Client: An arginine sits in a loop of my target, a VOC domain-containing protein, amid a largely hydrophobic site. I have a nanobody designed against it.

The target sequence: MNRPIHFEIPAEKPERAMRFYEKVFGWKFERWGGPMEYWTINTGTSEPGINGGLMTRRDPAQPCVNTMDVADLDATVGIVEGAGGQCVVPKMPIPGIGWLAYFKDTEGHIFGAMQADPAAK

The starting nanobody: QVQLVETGGGLVQAGGSLRLSCAASGRTFSIKVMAWFRQAPGTEREFVALIWRDGSTYYADSVKGRFVISRDNDKNMAYLQMNSLKSEDTAIYYCGASEYLLNGHGWHENPYSYWGQGTQVTVSS

Folding the sequences together gives this model.
């Protein structure tokens, strides 16, 4: 809870990046459905670690993004804003998975927070 | 701040065509994605099409092959060419813009921070 559970890497040439990470770390990639060119990243199953995502980079400034799990995303929005951050994408459903929002921290970096909820739609 | 103004709506007969325009002004350098959504009475706002700054596009299944989104980055314009119009295309069409390249663009309105006032499209039989 309140820990990074997902990381996202933008890539100019996704297949090149996927081959690089498969060779270097043995990561496995699966295309995720949807409008974005997005692949899930499985970094392992038996040791401590986190899984991630890779998407096409469409702008040089497109950020790598860490996403934290949270128990109550509505409460998290208030805490972030009270601490000097900003909610930049309000809470939205990821169907069958949970609720997601994106924020800026006090340094201007984008991060995400997700509340797991299999009933989200 | 970014302001969006849609034009080009109107009344058209089924099978006809219409072209919508969306003019962006203000801090337009920050816009990464432009999109069209639509809303018929009694329904939720529905995704129609998006275009990223690099010219790549994505379409809702209901309009694929009939609608074409385009943009002119120099003029800060987005366009929606609507062909083979059907009565179910009747709606208020909204232009949206996002300064972020994050998840949700092709299925949800929340990634879009700026919206126009909408333009009515009415398709008569």
């Amino acid at each position: 809870m309140n820990r990074p559970i997902h990381f996202e890497i933008p890539a100019e040439k996704p297949e090149r990046a996927m081959r690089f990470y498969e060779k270097v770390f043995g990561w496995k990639f699966e295309r995720w459905g949807g409008p974005m060119e997005y692949w899930t990243i499985n970094t392992g199953t038996s040791e401590p670690g986190i899984n991630g995502g890779l998407m096409t980079r469409r702008d040089p400034a497109q950020p790598c993004v860490n996403t934290m799990d949270v128990a109550d995303l509505d409460a998290t929005v208030g805490i972030v804003e009270g601490a000097g951050g900003q909610c930049v994408v309000p809470k939205m459903p990821i169907p069958g998975i949970g609720w997601l929002a994106y924020f800026k921290d006090t340094e201007g970096h984008i991060f995400g927070a997700m509340q797991a909820d299999p009933a989200a739609k | 701040q970014v302001q969006l103004v849609e034009t080009g709506g109107g009344l058209v007969q089924a099978g006809g065509s219409l072209r919508l325009s969306c003019a962006a002004s203000g801090r337009t350098f920050s816009i990464k994605v432009m999109a069209w959504f639509r809303q018929a009475p009694g329904t939720e706002r529905e995704f129609v099409a998006l275009i990223w700054r690099d010219g790549s596009t994505y379409y809702a299944d209901s309009v694929k092959g009939r609608f074409v989104i385009s943009r002119d980055n120099d003029k800060n314009m987005a366009y929606l060419q609507m062909n083979s119009l059907k009565s179910e295309d009747t709606a208020i069409y909204y232009c949206g813009a996002s300064e972020y390249l994050l998840n949700g663009h092709g299925w949800h309105e929340n990634p879009y921070s700026y919206w126009g006032q909408g333009t009515q499209v009415t398709v008569s039989s």

Consultant: The structures and outcomes I describe are computed, not measured, and real binding may differ. Numbering is sequential along each chain, not by an antibody scheme, and mutations are always in the binder. At the start, the binder's CDR1 and CDR2 meet the target's loops at P35, R58 and D59, while CDR3 spreads over strands and loops alike.

Client: Would D54G with Y58D outcompete the starting design?

Consultant: No, plausibly it would lose badly. In CDR2, D54 forms a salt bridge with the target's R58, and Y58 rests on the target's P35. Both side chains go, and no reliable complex emerges to show which matters more.

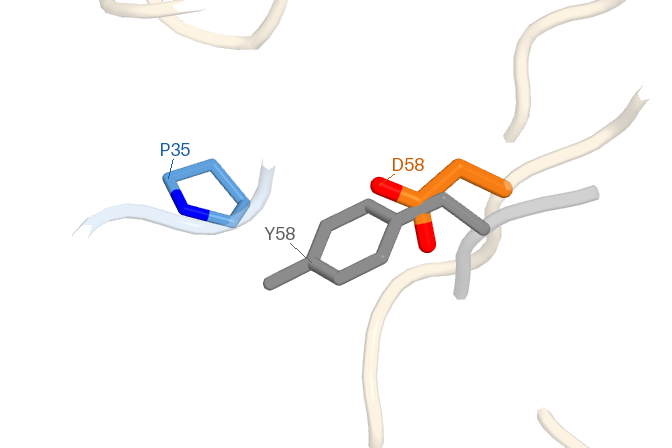
Y58D near the target's P35, with the old side chain gray, the new one orange and target residues blue. In every panel, a dashed line is a polar contact in that particular model; the text follows the consensus of the predictions, so the two can differ.

Client: How does G104Y with G106S, in CDR3, fare?

Consultant: About equally, in the prediction. The tyrosine covers the target's M92, I94, L100 and Y102, where glycine only grazed M92, and the serine makes little contact. But the binder's L102 loses the target's I110, and its N103 trades the target's Y102 for Y38. Gains and losses may cancel, and neither mutation stays.

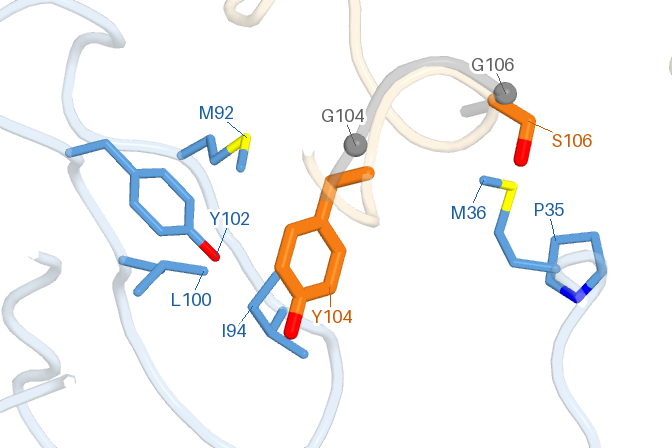
G104Y and G106S with the target's P35, M36, M92, I94, L100 and Y102.

Client: Is H108M an upgrade or a downgrade?

Consultant: A large predicted downgrade. This CDR3 histidine lies against the target's M92 and P93, and with methionine the binder finds no convincing placement. A flexible chain may be a poor substitute for that flat ring.

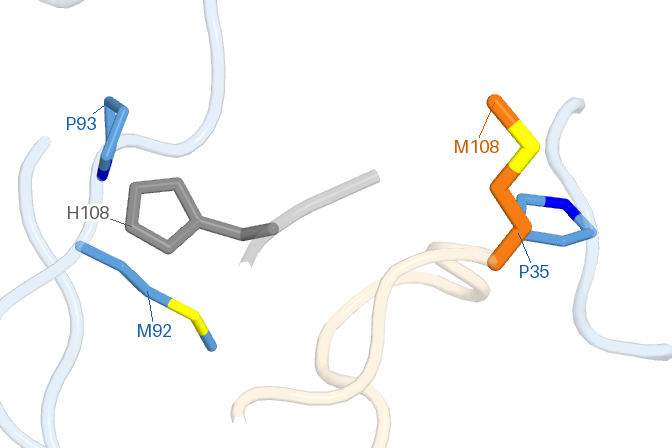
H108M, overlaid on the earlier pose, beside the target's M92 and P93.

Client: Before I order Y100L with L101V, does it hurt binding?

Consultant: Yes, predicted binding suffers greatly. In CDR3, Y100 contacts the target's V88, K104 and I110, and L101 its R58, D59 and Q62. Both replacements are smaller and may fall short, though no dependable structure confirms that.

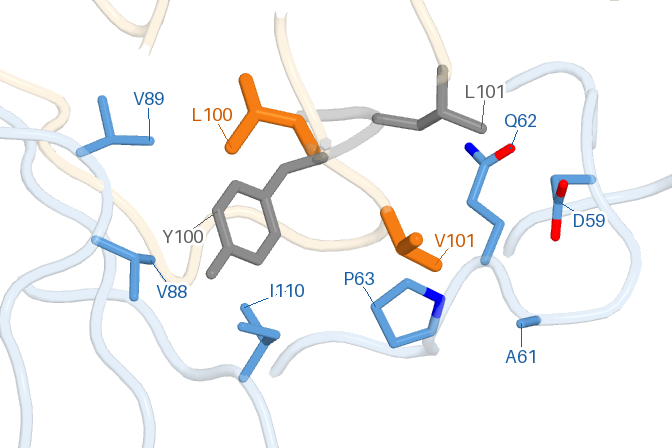
Y100L and L101V, overlaid on the earlier pose, near the target's D59, Q62, V88 and I110.

Client: Does N103F enhance binding?

Consultant: Yes, it is predicted to. The CDR3 asparagine hydrogen-bonds to the target's E8 and Y102. Phenylalanine gives up those bonds but nestles among the target's W32, Y38, I94 and Y102, and burying a ring in that aromatic pocket probably outweighs the loss. The binder's Y100 also gains a hydrogen bond to the target's K104. This becomes the best design so far.

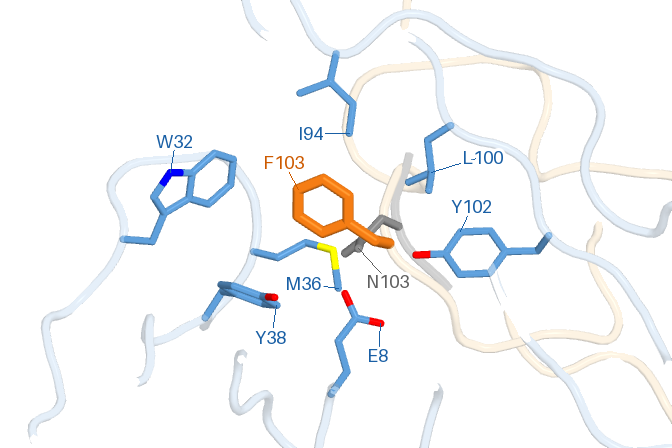
N103F among the target's E8, W32, Y38, I94 and Y102.

Client: Would Y100W with S113G outcompete that design?

Consultant: No, plausibly it would lose by a wide margin, with no settled binding mode. Tryptophan lacks the hydroxyl that probably bonds to the target's K104, and may be too bulky. S113, in CDR3, only brushes the target's V88, but glycine could loosen the loop.

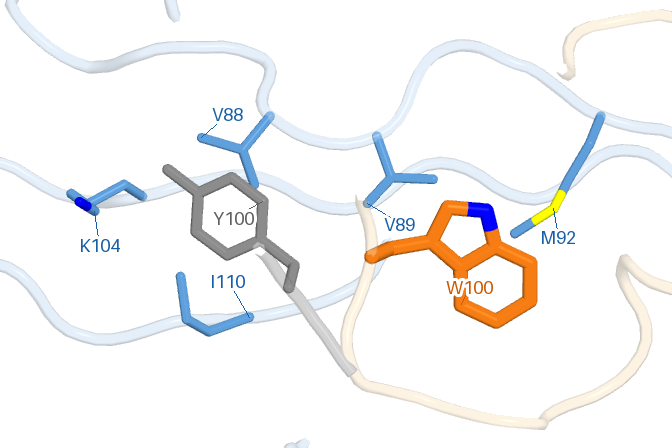
Y100W near the target's V88, K104 and I110.

Client: How does L101F with H108Y fare?

Consultant: Far worse, by the prediction. Larger rings replace the leucine beside the target's R58, D59 and Q62 and the histidine on its M92 and P93. Crowding is possible at either spot, but the complex is too uncertain to tell.

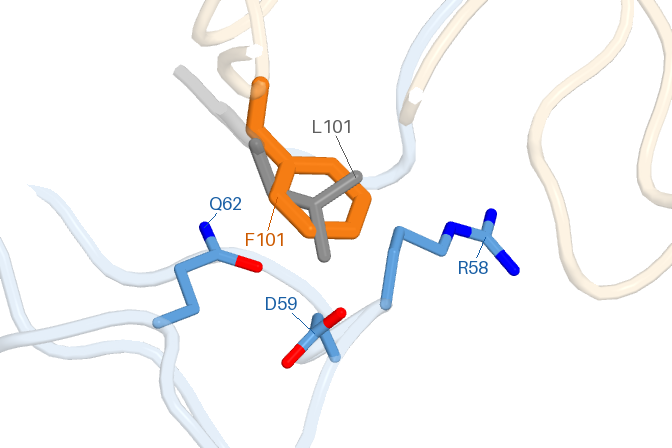
L101F beside the target's R58, D59 and Q62.

Client: Is D54G with N110F an upgrade or a downgrade?

Consultant: A steep downgrade is expected, and no clear pose forms. In CDR3, N110 hydrogen-bonds to the backbone of the target's P90 and K91, which a phenylalanine side chain cannot do. The salt bridge from D54 disappears too, so I cannot divide the blame.

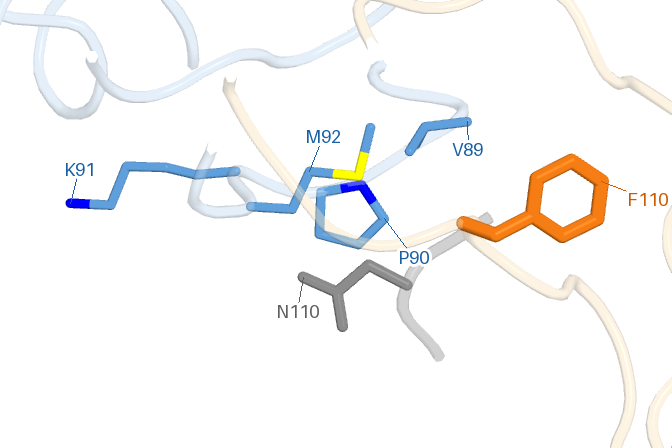
N110F, overlaid on the earlier pose, by the target's P90, K91 and M92.

Client: Before Y58D with G106P goes on the order sheet, does it hurt?

Consultant: Yes, modelled binding suffers heavily. Aspartate only skims the target's P35, and proline makes no lasting contact. Despite new CDR3 contacts with the target's Q62, P63 and V89, the binder's Y100 loses the target's K104, and F103 loses the target's Y102. Proline's rigid backbone may distort the loop.

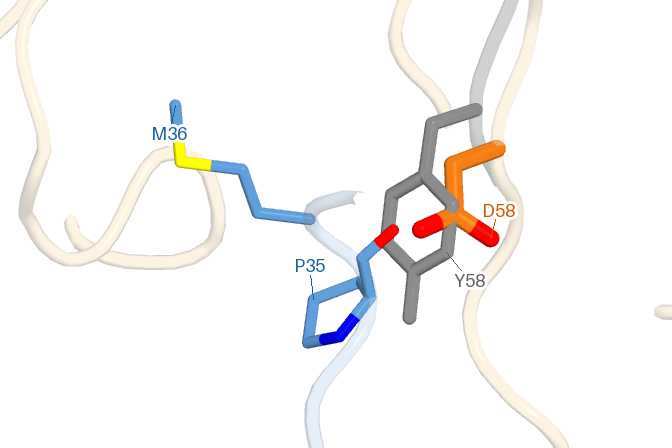
Y58D near the target's P35 and M36.

Client: Does D54E with L102F enhance binding?

Consultant: No, it sharply reduces predicted binding. Glutamate keeps the charge facing the target's R58 but adds length, while phenylalanine enlarges a CDR3 leucine seated on the target's Y102 and I110. Without a trustworthy pose, the cause is unclear.

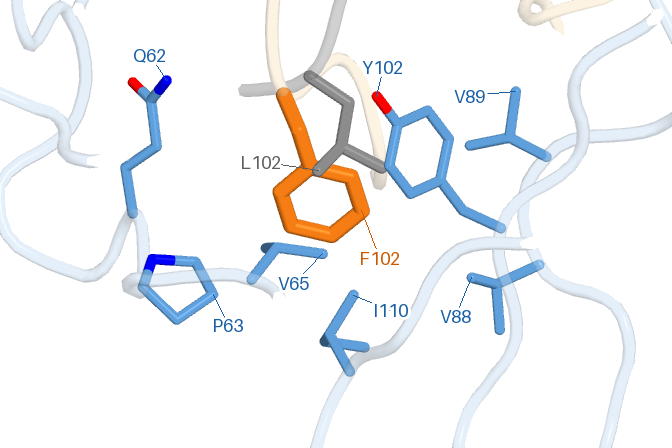
L102F near the target's V88, V89, Y102 and I110.

Client: Would Y58R outcompete the best design so far?

Consultant: No, plausibly it would fall far behind, with no credible complex. It removes the ring from the target's P35 and puts a positive charge near the target's R58, which may repel it.

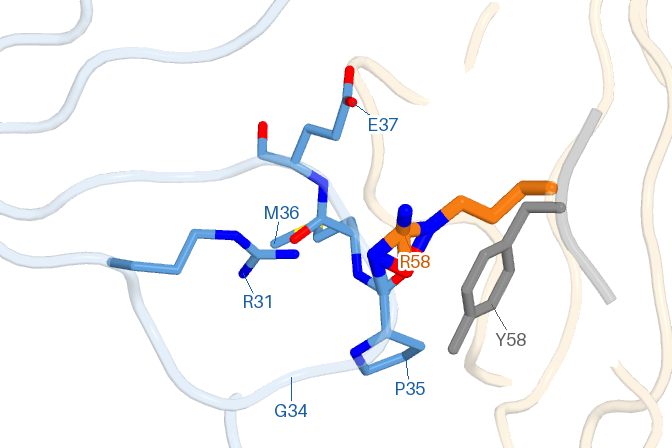
Y58R near the target's R31, P35, M36 and E37.

Client: How does F103E with S113V fare?

Consultant: Much worse, with no firm placement predicted. Glutamate would bring a charge into the target's pocket of W32, Y38, I94 and Y102, close to its acidic E8. That seems likelier to matter than changing the peripheral serine, though the two are not separated.

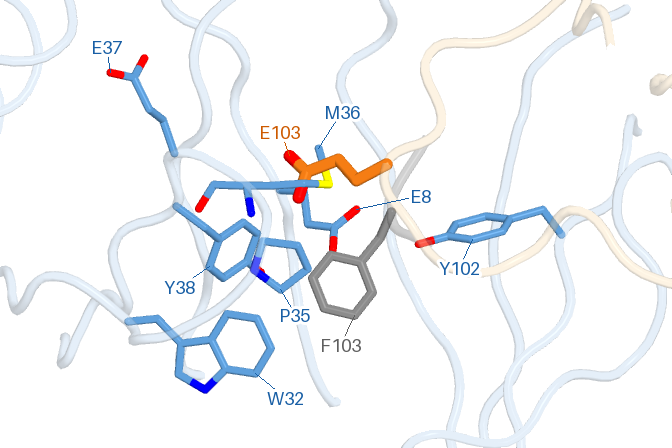
F103E, overlaid on the earlier pose, among the target's E8, W32, Y38 and Y102.

Client: Is W52E with H108M an upgrade or a downgrade?

Consultant: A severe predicted downgrade, again without a reliable pose. W52, in CDR2, lies against the target's R58, and glutamate swaps that ring for an opposite charge. H108M already does great harm alone in the starting design, so this says little about the glutamate.

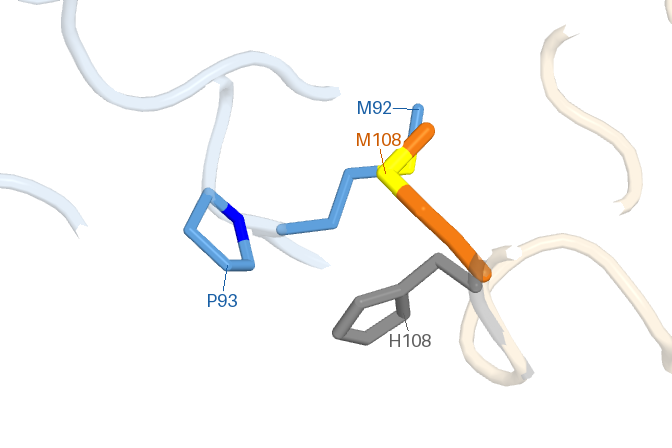
H108M, overlaid on the earlier pose, next to the target's M92 and P93.

Client: If I order Y58D with L102F, does binding suffer?

Consultant: Yes, it is expected to. Aspartate only grazes the target's P35 and R58. Phenylalanine keeps the leucine's contacts and adds the target's V88 and V89, but the binder's Y100 loses V88. The new ring may simply displace a useful neighbor.

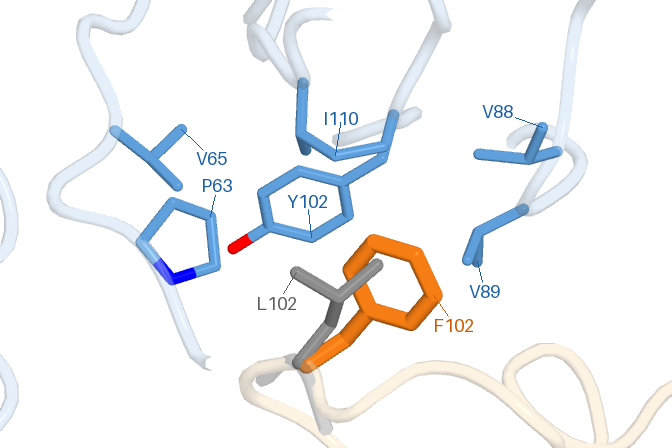
L102F against the target's V88, V89, Y102 and I110.

Client: Does W52Y with L101I enhance binding?

Consultant: Yes, in the prediction it does. Tyrosine keeps a ring against the target's R58, a good partner for arginine's flat, charged tip. Isoleucine retains the target's R58 and Q62 but drops D59, and the binder's D54 loses its salt bridge. The contacts don't explain the gain, but both mutations join N103F in the best design so far.

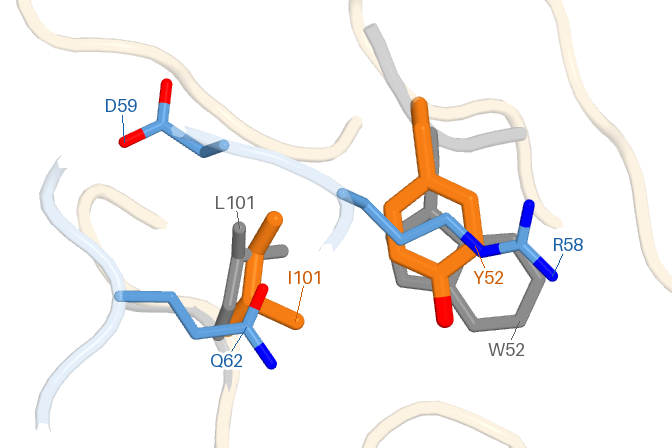
W52Y and L101I by the target's R58, D59 and Q62.

Client: Would Y100D with I101L outcompete it?

Consultant: No, plausibly it would lose heavily, and no definite pose appears. Leucine at 101 is tolerated in earlier designs, so suspicion falls on the aspartate. It might attract the target's K104, but cannot cover the target's V88 and I110 as tyrosine does.

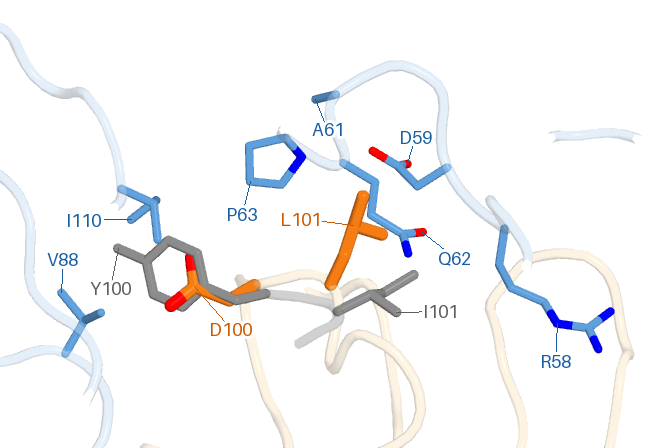
Y100D and I101L, overlaid on the earlier pose, near the target's R58, Q62, V88 and I110.

Client: How does Y58D with G106M fare?

Consultant: It is predicted to fare better, and both mutations stay. The binder's Y58 gives up its packing and a backbone hydrogen bond at the target's P35, but aspartate now forms a salt bridge with the target's R58. Methionine covers P35, which glycine hardly reached. Y58D appears in losing mutants too, so it may need methionine to take over P35, or need D54 to have released the arginine.

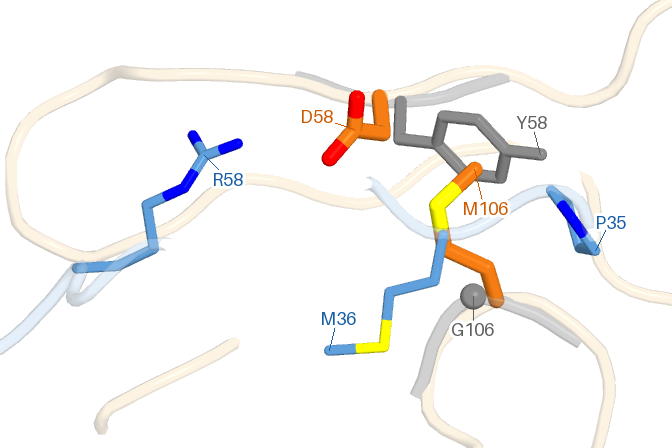
Y58D and G106M with the target's P35, M36 and R58.

Client: Which design is best overall?

Consultant: That one, with W52Y, Y58D, L101I, N103F and G106M. It is predicted to bind far better than the start, with a confidently modelled interface.

Its sequence: QVQLVETGGGLVQAGGSLRLSCAASGRTFSIKVMAWFRQAPGTEREFVALIYRDGSTDYADSVKGRFVISRDNDKNMAYLQMNSLKSEDTAIYYCGASEYILFGHMWHENPYSYWGQGTQVTVSS

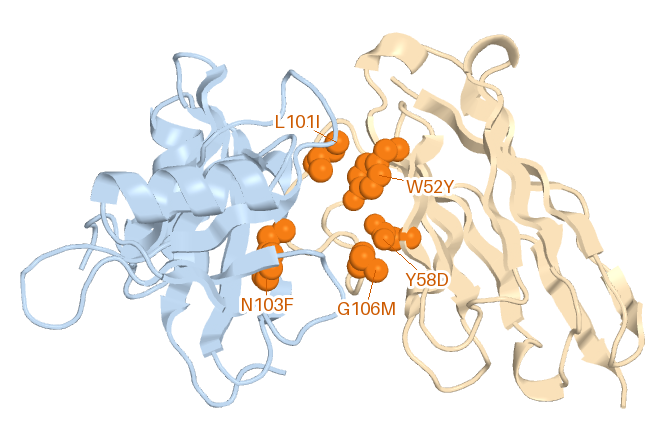
The final complex, with the target pale blue, the binder pale orange and the changed side chains as orange spheres.

Client: So what does this target want?

Consultant: The predictions favor a phenyl ring at binder position 103, in the pocket around the target's W32, Y38, I94 and Y102. They favor surrounding the target's R58 with a ring at binder position 52, isoleucine at 101, S56's hydrogen bond and an acid, here D58, while K32 pairs with the target's D59. Keep the target's P35 covered, here by M106 and W107.

Along the strands and the adjoining loop, they favor keeping the binder's Y100 for packing and hydrogen bonding, L102 as a compact hydrophobe, H108 on the target's M92 and P93, and N110 for backbone bonds. Avoid arginine at binder position 58 and methionine at 108. On weaker evidence from paired mutations, also avoid acids at 100 or 103, extra bulk at 101, 102 or 110, and proline at 106.